Designing a minibinder for a phage XkdN-like protein

The target was a phage XkdN-like protein from Eubacteriales Family XIII. Incertae Sedis.

Target sequence: MNDIRAYFKENKKQKEHQFYAPTSSLCDENGEPLKWEFRRLTSREVEDIRENNTVEVQIPGKPGMFRNRVNVAGVNRDMICASVVNPNLLNAELQDSYGVKTPGDLLQEMVDSPGEYDELAAFVTKLNDYDIEKEIEVAKN

Starting binder sequence: SVEEAIRAFVRKFVRRKMRKNRRRARRDGGSPLISPEEAKDLAERARNMFFIQNGVRNPEDAKKKEKLFKRFAKKAVKEANKEQ

In silico complex, binder last:
């Protein structure tokens, strides 16, 4: 019987964190690439990230008319930074060791291979069941 | 300045919330005004987004910026609600 109490917050399952090694340039004492710990984002968090990376641009040839344009690189960066639980990208000593001041810059320094970075972005988008192509189409509205 | 950047972030979140509230009010009726609870929520969301993009150096810095987000959100919401 589907009692409405079954839908209450205390009965909602919590999703486990995922582990993934984004770069072979950072290894443990056994030479194995260090796994980072990732959490899933809520729909509200993803919405905030998307909206913060969306700007209005004038439609070429149609003065006074605008469309939304999604900064995909910004969405990927912000989603990765928000999903990473360990290492703590906000840690000041870690940032200082790479000579940077922001989580996004730290991420790009730690995962500085373009291929590794792209695969990490794909992992995070899949972890969150996020379809960037669909979100670009929605933003055009 | 850092304060100007925080104020800009807060105003962006308030404008988005006001647009969403106006659409809801047009569709369903009711008030488009941002409630005190909504203002607290968007201050926290703006702060989190700001930290994701700009970082924070230590817990004391985080507390100072959190207070700024709360203060600027209250002011921006009051101004936005007044203009309705």
């Amino acid at each position: 019987m589907n009692d409405i109490r079954a839908y209450f917050k205390e009965n909602k399952k919590q999703k486990e964190h995922q582990f993934y090694a984004p770069t072979s340039s950072l290894c443990d004492e056994n030479g194995e690439p260090l796994k980072w710990e990732f959490r899933r984002l809520t729909s509200r968090e993803v919405e905030d990230i998307r909206e913060n990376n969306t700007v209005e641009v004038q439609i070429p040839g149609k003065p006074g008319m605008f469309r939304n344009r999604v900064n995909v690189a910004g969405v990927n960066r912000d989603m990765i930074c928000a999903s990473v639980v360990n290492p703590n990208l906000l840690n000041a000593e870690l940032q200082d060791s790479y000579g940077v001041k922001t989580p996004g810059d730290l991420l790009q320094e730690m995962v500085d291979s373009p291929g590794e970075y792209d695969e990490l972005a794909a992992f995070v988008t899949k972890l969150n069941d996020y379809d960037i192509e669909k979100e670009i189409e929605v933003a055009k509205n | 300045s850092v304060e100007e950047a925080i104020r800009a972030f807060v105003r962006k979140f308030v404008r988005r919330k006001m647009r969403k509230n106006r659409r809801r009010a047009r569709r369903d009726g009711g008030s488009p005004l941002i409630s005190p609870e909504e203002a607290k929520d968007l201050a926290e969301r703006a702060r989190n987004m700001f930290f994701i993009q700009n970082g924070v150096r230590n817990p004391e810095d985080a507390k100072k910026k959190e207070k700024l987000f709360k203060r600027f959100a209250k002011k921006a919401v009051k101004e936005a609600n007044k203009e309705q």

All structures and outcomes described here are unverified predictions from a structural model, not measurements.

F13M with R57M was predicted to weaken binding. In the starting binder, the initial reference, F13 on helix 1 grazed target N52, while the loop residue R57 formed a salt bridge with target D96 near the like-charged K101. The variant had no reliable pose. Methionine cannot keep that bridge, which may have contributed.

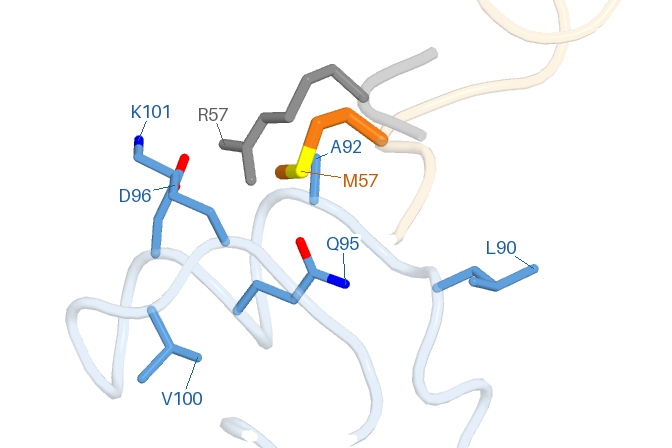
R57M overlaid on the earlier pose near target D96 and K101, with the old side chain gray, the new one orange and target residues blue. Only one of the repeated predictions is pictured each time, with dashes for its possible hydrogen bonds; a bond that most other predictions lack is treated as absent in the text.

For K12H with R45F, the predicted binding outlook was negative. Binder K12 on helix 1 had hydrogen-bonded to target N52. R45 on helix 2 had lain against target R44, despite their shared charge, and formed a salt bridge with D48. No dependable pose emerged; an aromatic ring plausibly suited this charged patch poorly.

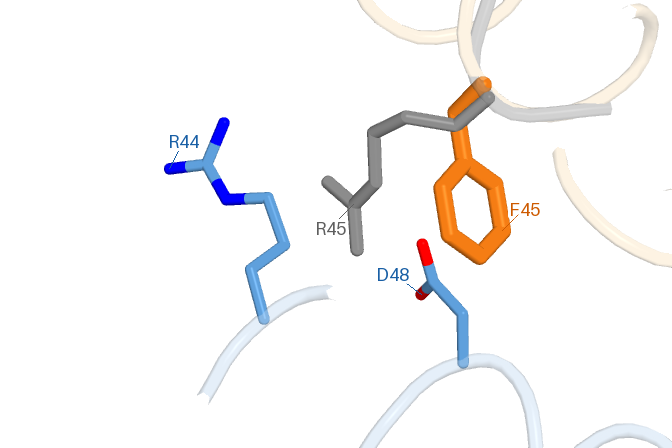
R45F overlaid on the earlier pose, beside target R44 and D48.

The K20R and R57F variant was expected to bind the target worse. Binder K20 on helix 1 had paired with target E47 and E51, and the variant's placement was uncertain. Arginine preserved that positive charge, whereas phenylalanine removed the charge facing target D96, making R57F the likelier, though unproven, cause.

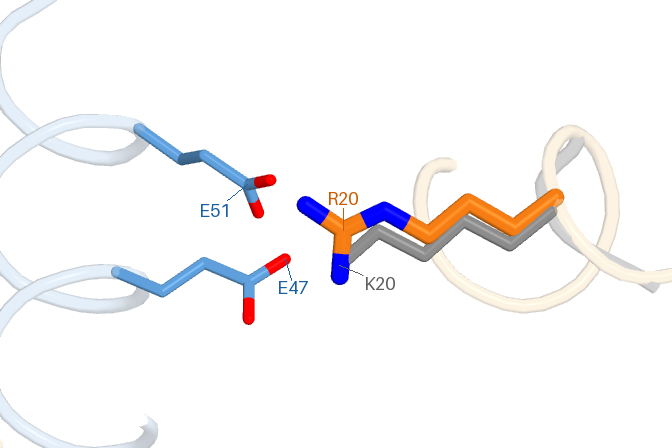
K20R overlaid on the earlier pose, beside target E47 and E51.

F13E with R16K probably impaired binding, according to the model, which could not settle on a pose. Binder R16 on helix 1 had rested against target E51. Lysine offered less reach, and glutamate at position 13 added negative charge near an acidic target helix, so either could have been responsible.

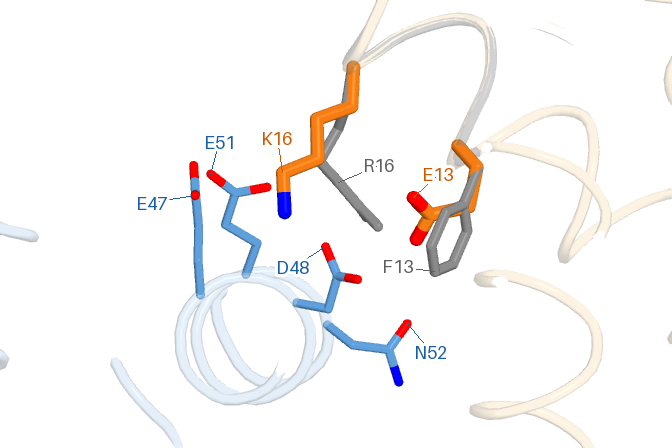
R16K and F13E overlaid on the earlier pose, with target E47, D48, E51 and N52.

D41Q with F51I was predicted to improve binding. Both lay on binder helix 2. Q41 gave up the aspartate's salt bridge to target R44, while I51 packed against target L90, which phenylalanine had only brushed. The better hydrophobic fit may have outweighed the lost bridge, although neither change was tested alone. This design became the reference.

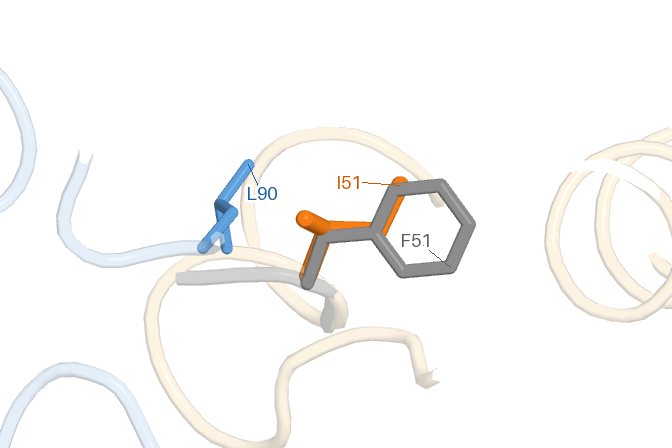
F51I beside target L90.

The computed outlook for I52V with V56A was strongly negative. On binder helix 2, V52 still lay against target D78 and A82, and the loop residue A56 skimmed target L90 as valine had. Both side chains were smaller, but the contacts did not explain so large a loss.

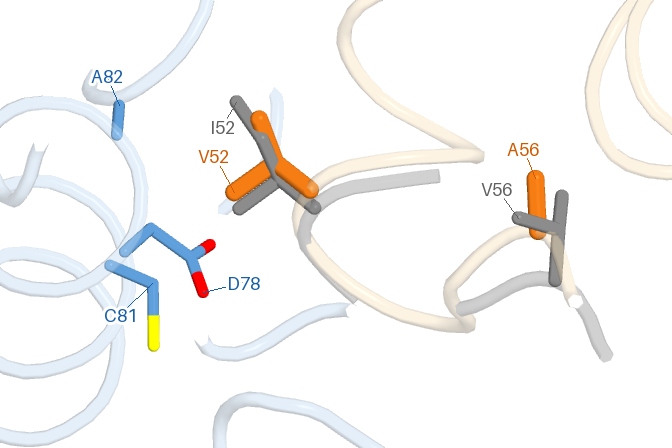
I52V and V56A, with target D78, C81 and A82.

The M49T and R57L variant was modelled as binding much worse. Binder M49 on helix 2 had nestled against target I49, N52 and D78, while R57 had rested on target A92 and paired with D96. No convincing pose remained. Short, polar threonine probably filled the methionine's place poorly, and leucine could form no salt bridge.

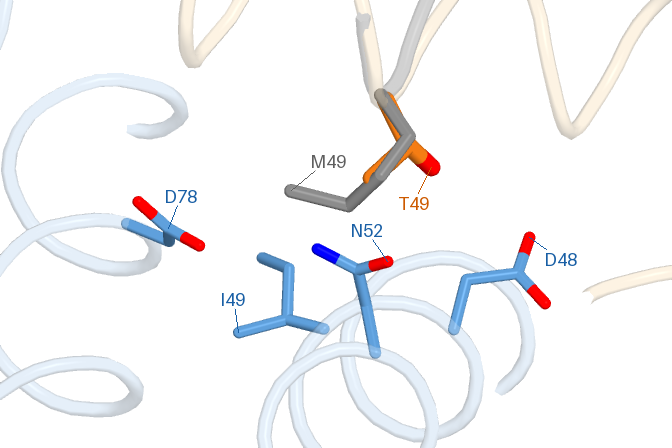
M49T, with target D48, I49, N52 and D78.

M49L with N54H probably improved binding greatly, by the model's estimate. Binder L49 stayed against target I49 and N52 but left D78. H54, also on helix 2, remained as loosely associated with target K101, T102 and P103 as asparagine had been. Binder I52 shifted from target D78 to C81, Q53 settled against target D78, and F13 against D48, while K12 lost its hydrogen bond. Compact leucine may have seated the helix better, though its share was not isolated. Both changes were carried into the new reference.

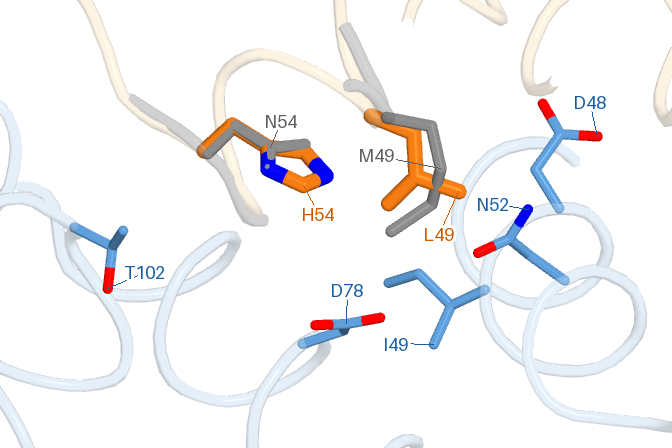
M49L and N54H, with target D48, I49, N52, D78 and T102.

F13L with V56N was predicted to weaken binding sharply. Binder L13 lost the ring's contact with target D48, and N56 stayed at the edge of target L90. Binder F9, K20 and I52 lost contacts with target N52, E47 and C81, respectively. New contacts, including a salt bridge from binder R23 to target E56, apparently did not compensate.

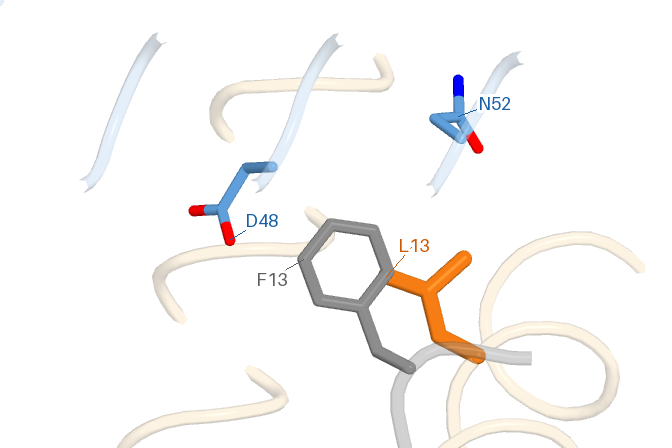
F13L beside target D48 and N52.

On the current reference, I52V with V56A had a negative predicted outlook. Binder V52 kept the contacts with target C81 and A82 and added D78, A56 still only grazed target L90, and R45 gained packing against target D48. Again the contacts offered no clear reason.

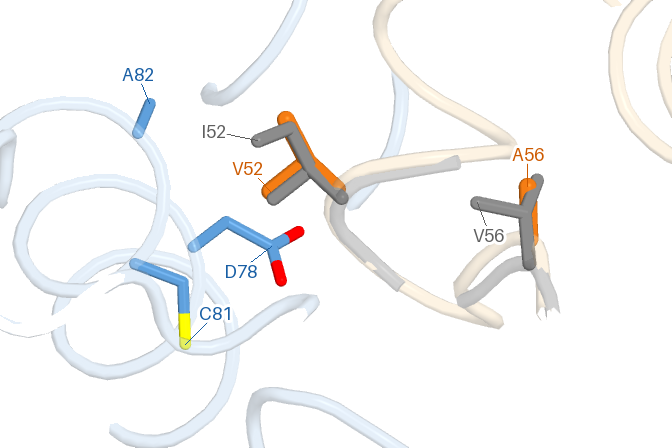
I52V and V56A near target D78, C81 and A82.

The R19K and I52V variant was expected to bind about as well as the reference. On binder helix 1, R19 had made no lasting contact and K19 merely brushed target E56. Binder V52 lay against target D78, C81 and A82, suggesting that this patch accepted either branched side chain. Neither change was kept.

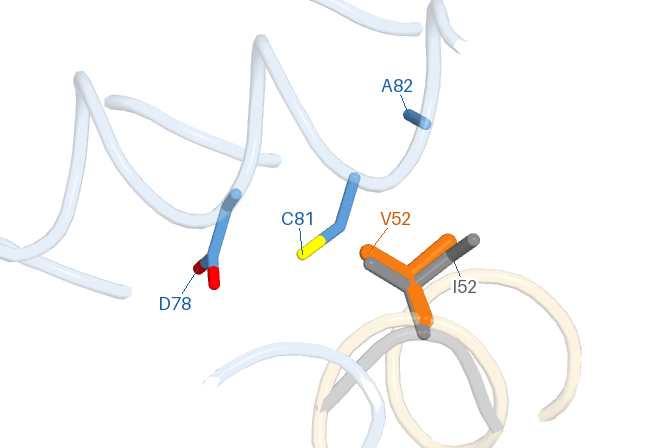
I52V against target D78, C81 and A82.

I52V with K78E probably made little difference to predicted binding, and the reference stood. Binder position 78, on helix 3, had no persistent target contact with either charge, and V52 packed as before. Valine's apparent tolerance pointed to V56A as the costlier part of the earlier pairing, though only indirectly.

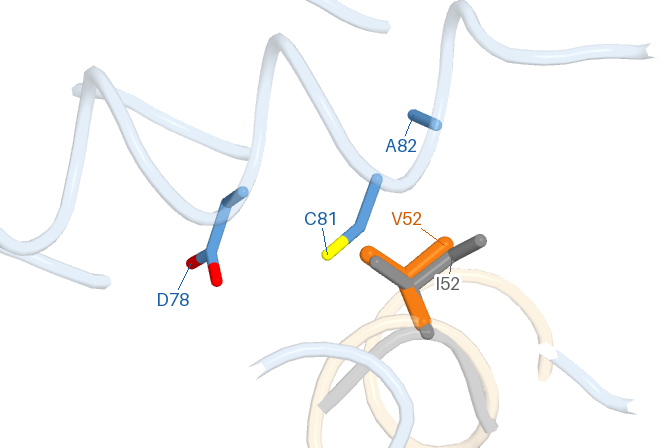
I52V with target D78, C81 and A82.

R45Q with L49F was predicted to weaken binding severely, and the model found no trustworthy pose. Glutamine removed the charge that binder R45 had offered target D48. Phenylalanine may also have been too bulky for the space binder L49 occupied against target I49 and N52.

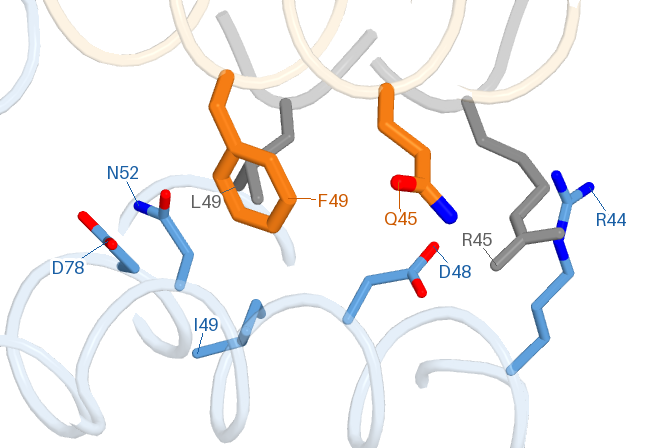
L49F and R45Q, with target R44, D48, I49, N52 and D78.

For F13I with K20Q, the modelled outlook was very unfavorable. Binder I13 lost the packing against target D48, and neutral Q20 gave up the salt bridges to target E47 and E51. As in the F13L design, binder F9 left target N52 and I52 left C81, while R23 reached target E56. This recurrence suggested that the ring at position 13 helped position the binder.

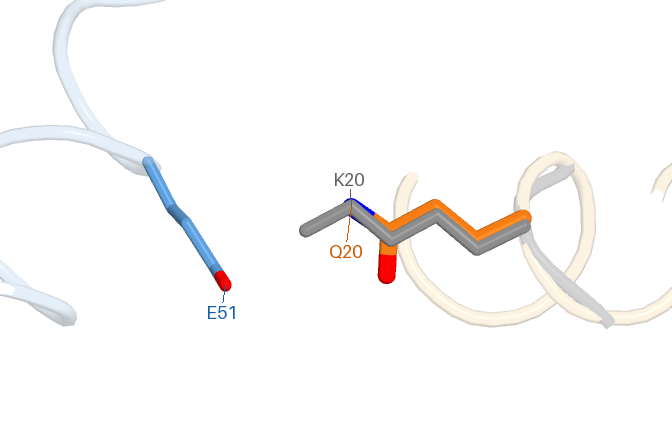
K20Q beside target E51, with the old binder overlaid on the new pose.

The R45E and Q53N variant was computed to bind far worse. Binder E45 formed a salt bridge with target R44 but now faced the like charge of D48. On binder helix 2, the shorter N53 kept hydrogen bonds to target N52 and D78 yet no longer packed against D78. Binder K12 regained its hydrogen bond, while I52 lost target C81. Pairing with target R44 seemed insufficient to offset these losses.

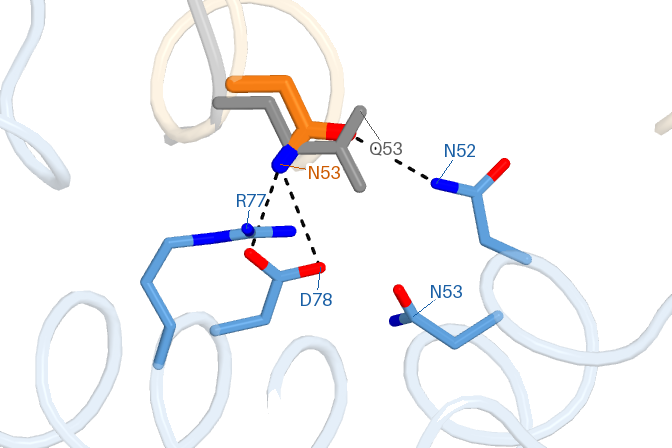
Q53N among target N52, N53, R77 and D78.

R16E with G55V probably impaired binding greatly, in the model's assessment. Binder R16 had engaged target E51 through packing, a salt bridge and a backbone hydrogen bond, while G55 in the loop had skirted target L90 and P103. The variant could not be placed reliably. Glutamate would be expected to repel target E51, and valine may have strained the loop.

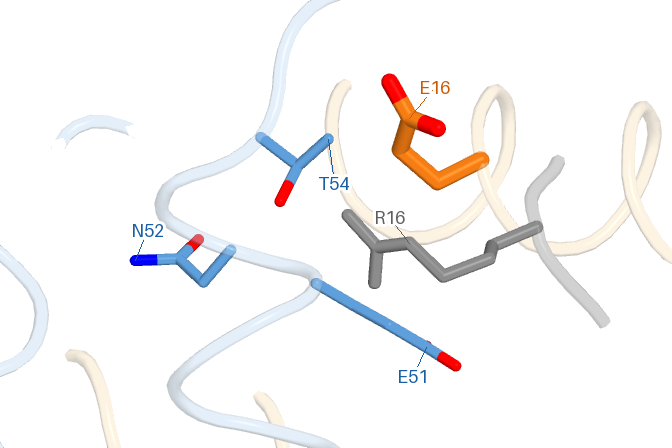
R16E near target E51, N52 and T54.

K20Y with R45N was predicted to weaken binding. Binder Y20 made no sustained contact where lysine had bridged target E47 and E51, and N45 hardly reached target R44 and D48. Removing positive charge opposite these acidic residues was the likely cost.

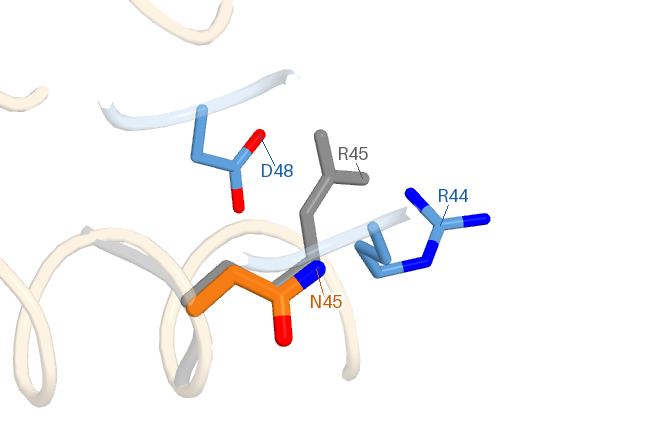
R45N beside target R44 and D48.

The best design overall carried D41Q, M49L, F51I and N54H. It had a confidently modelled interface and was predicted to bind far better than the starting binder.

Final binder sequence: SVEEAIRAFVRKFVRRKMRKNRRRARRDGGSPLISPEEAKQLAERARNLFIIQHGVRNPEDAKKKEKLFKRFAKKAVKEANKEQ

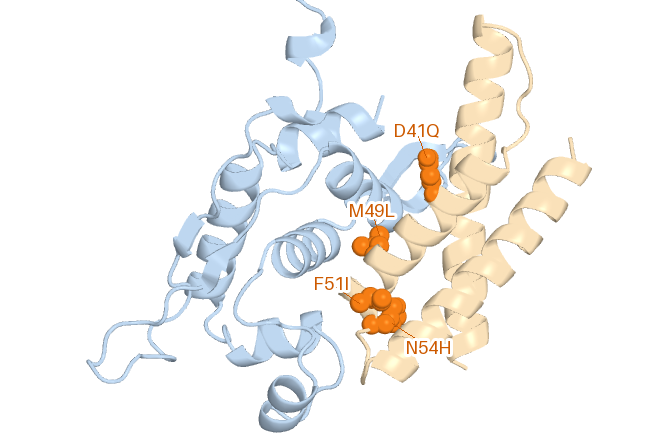
The final complex, with the target pale blue, the binder pale orange and the changed side chains as orange spheres.

Because changes always came in pairs, the preferences at single positions remained inferences. The predictions favored long, positive side chains opposite the target's acidic residues: binder R16 and K20 at target E51 and E47, R45 at target D48, and R57 at target D96. Designs that neutralized or reversed any of these charges fared worse, even though binder R45 and R57 sat near positive target residues.

The predictions also favored medium-sized aliphatic side chains on helix 2: leucine at binder position 49 against target I49 and N52, isoleucine at 51 against target L90, and isoleucine or valine at 52 against target C81 and A82. Binder F9 and F13 supplied rings against target N52 and D48, and Q53 had the reach both to hydrogen-bond with target N52 and D78 and to pack against D78. The changes to avoid, on this evidence, were replacing binder F13, putting threonine or phenylalanine at 49, shortening Q53, and disturbing G55 or V56 in the loop.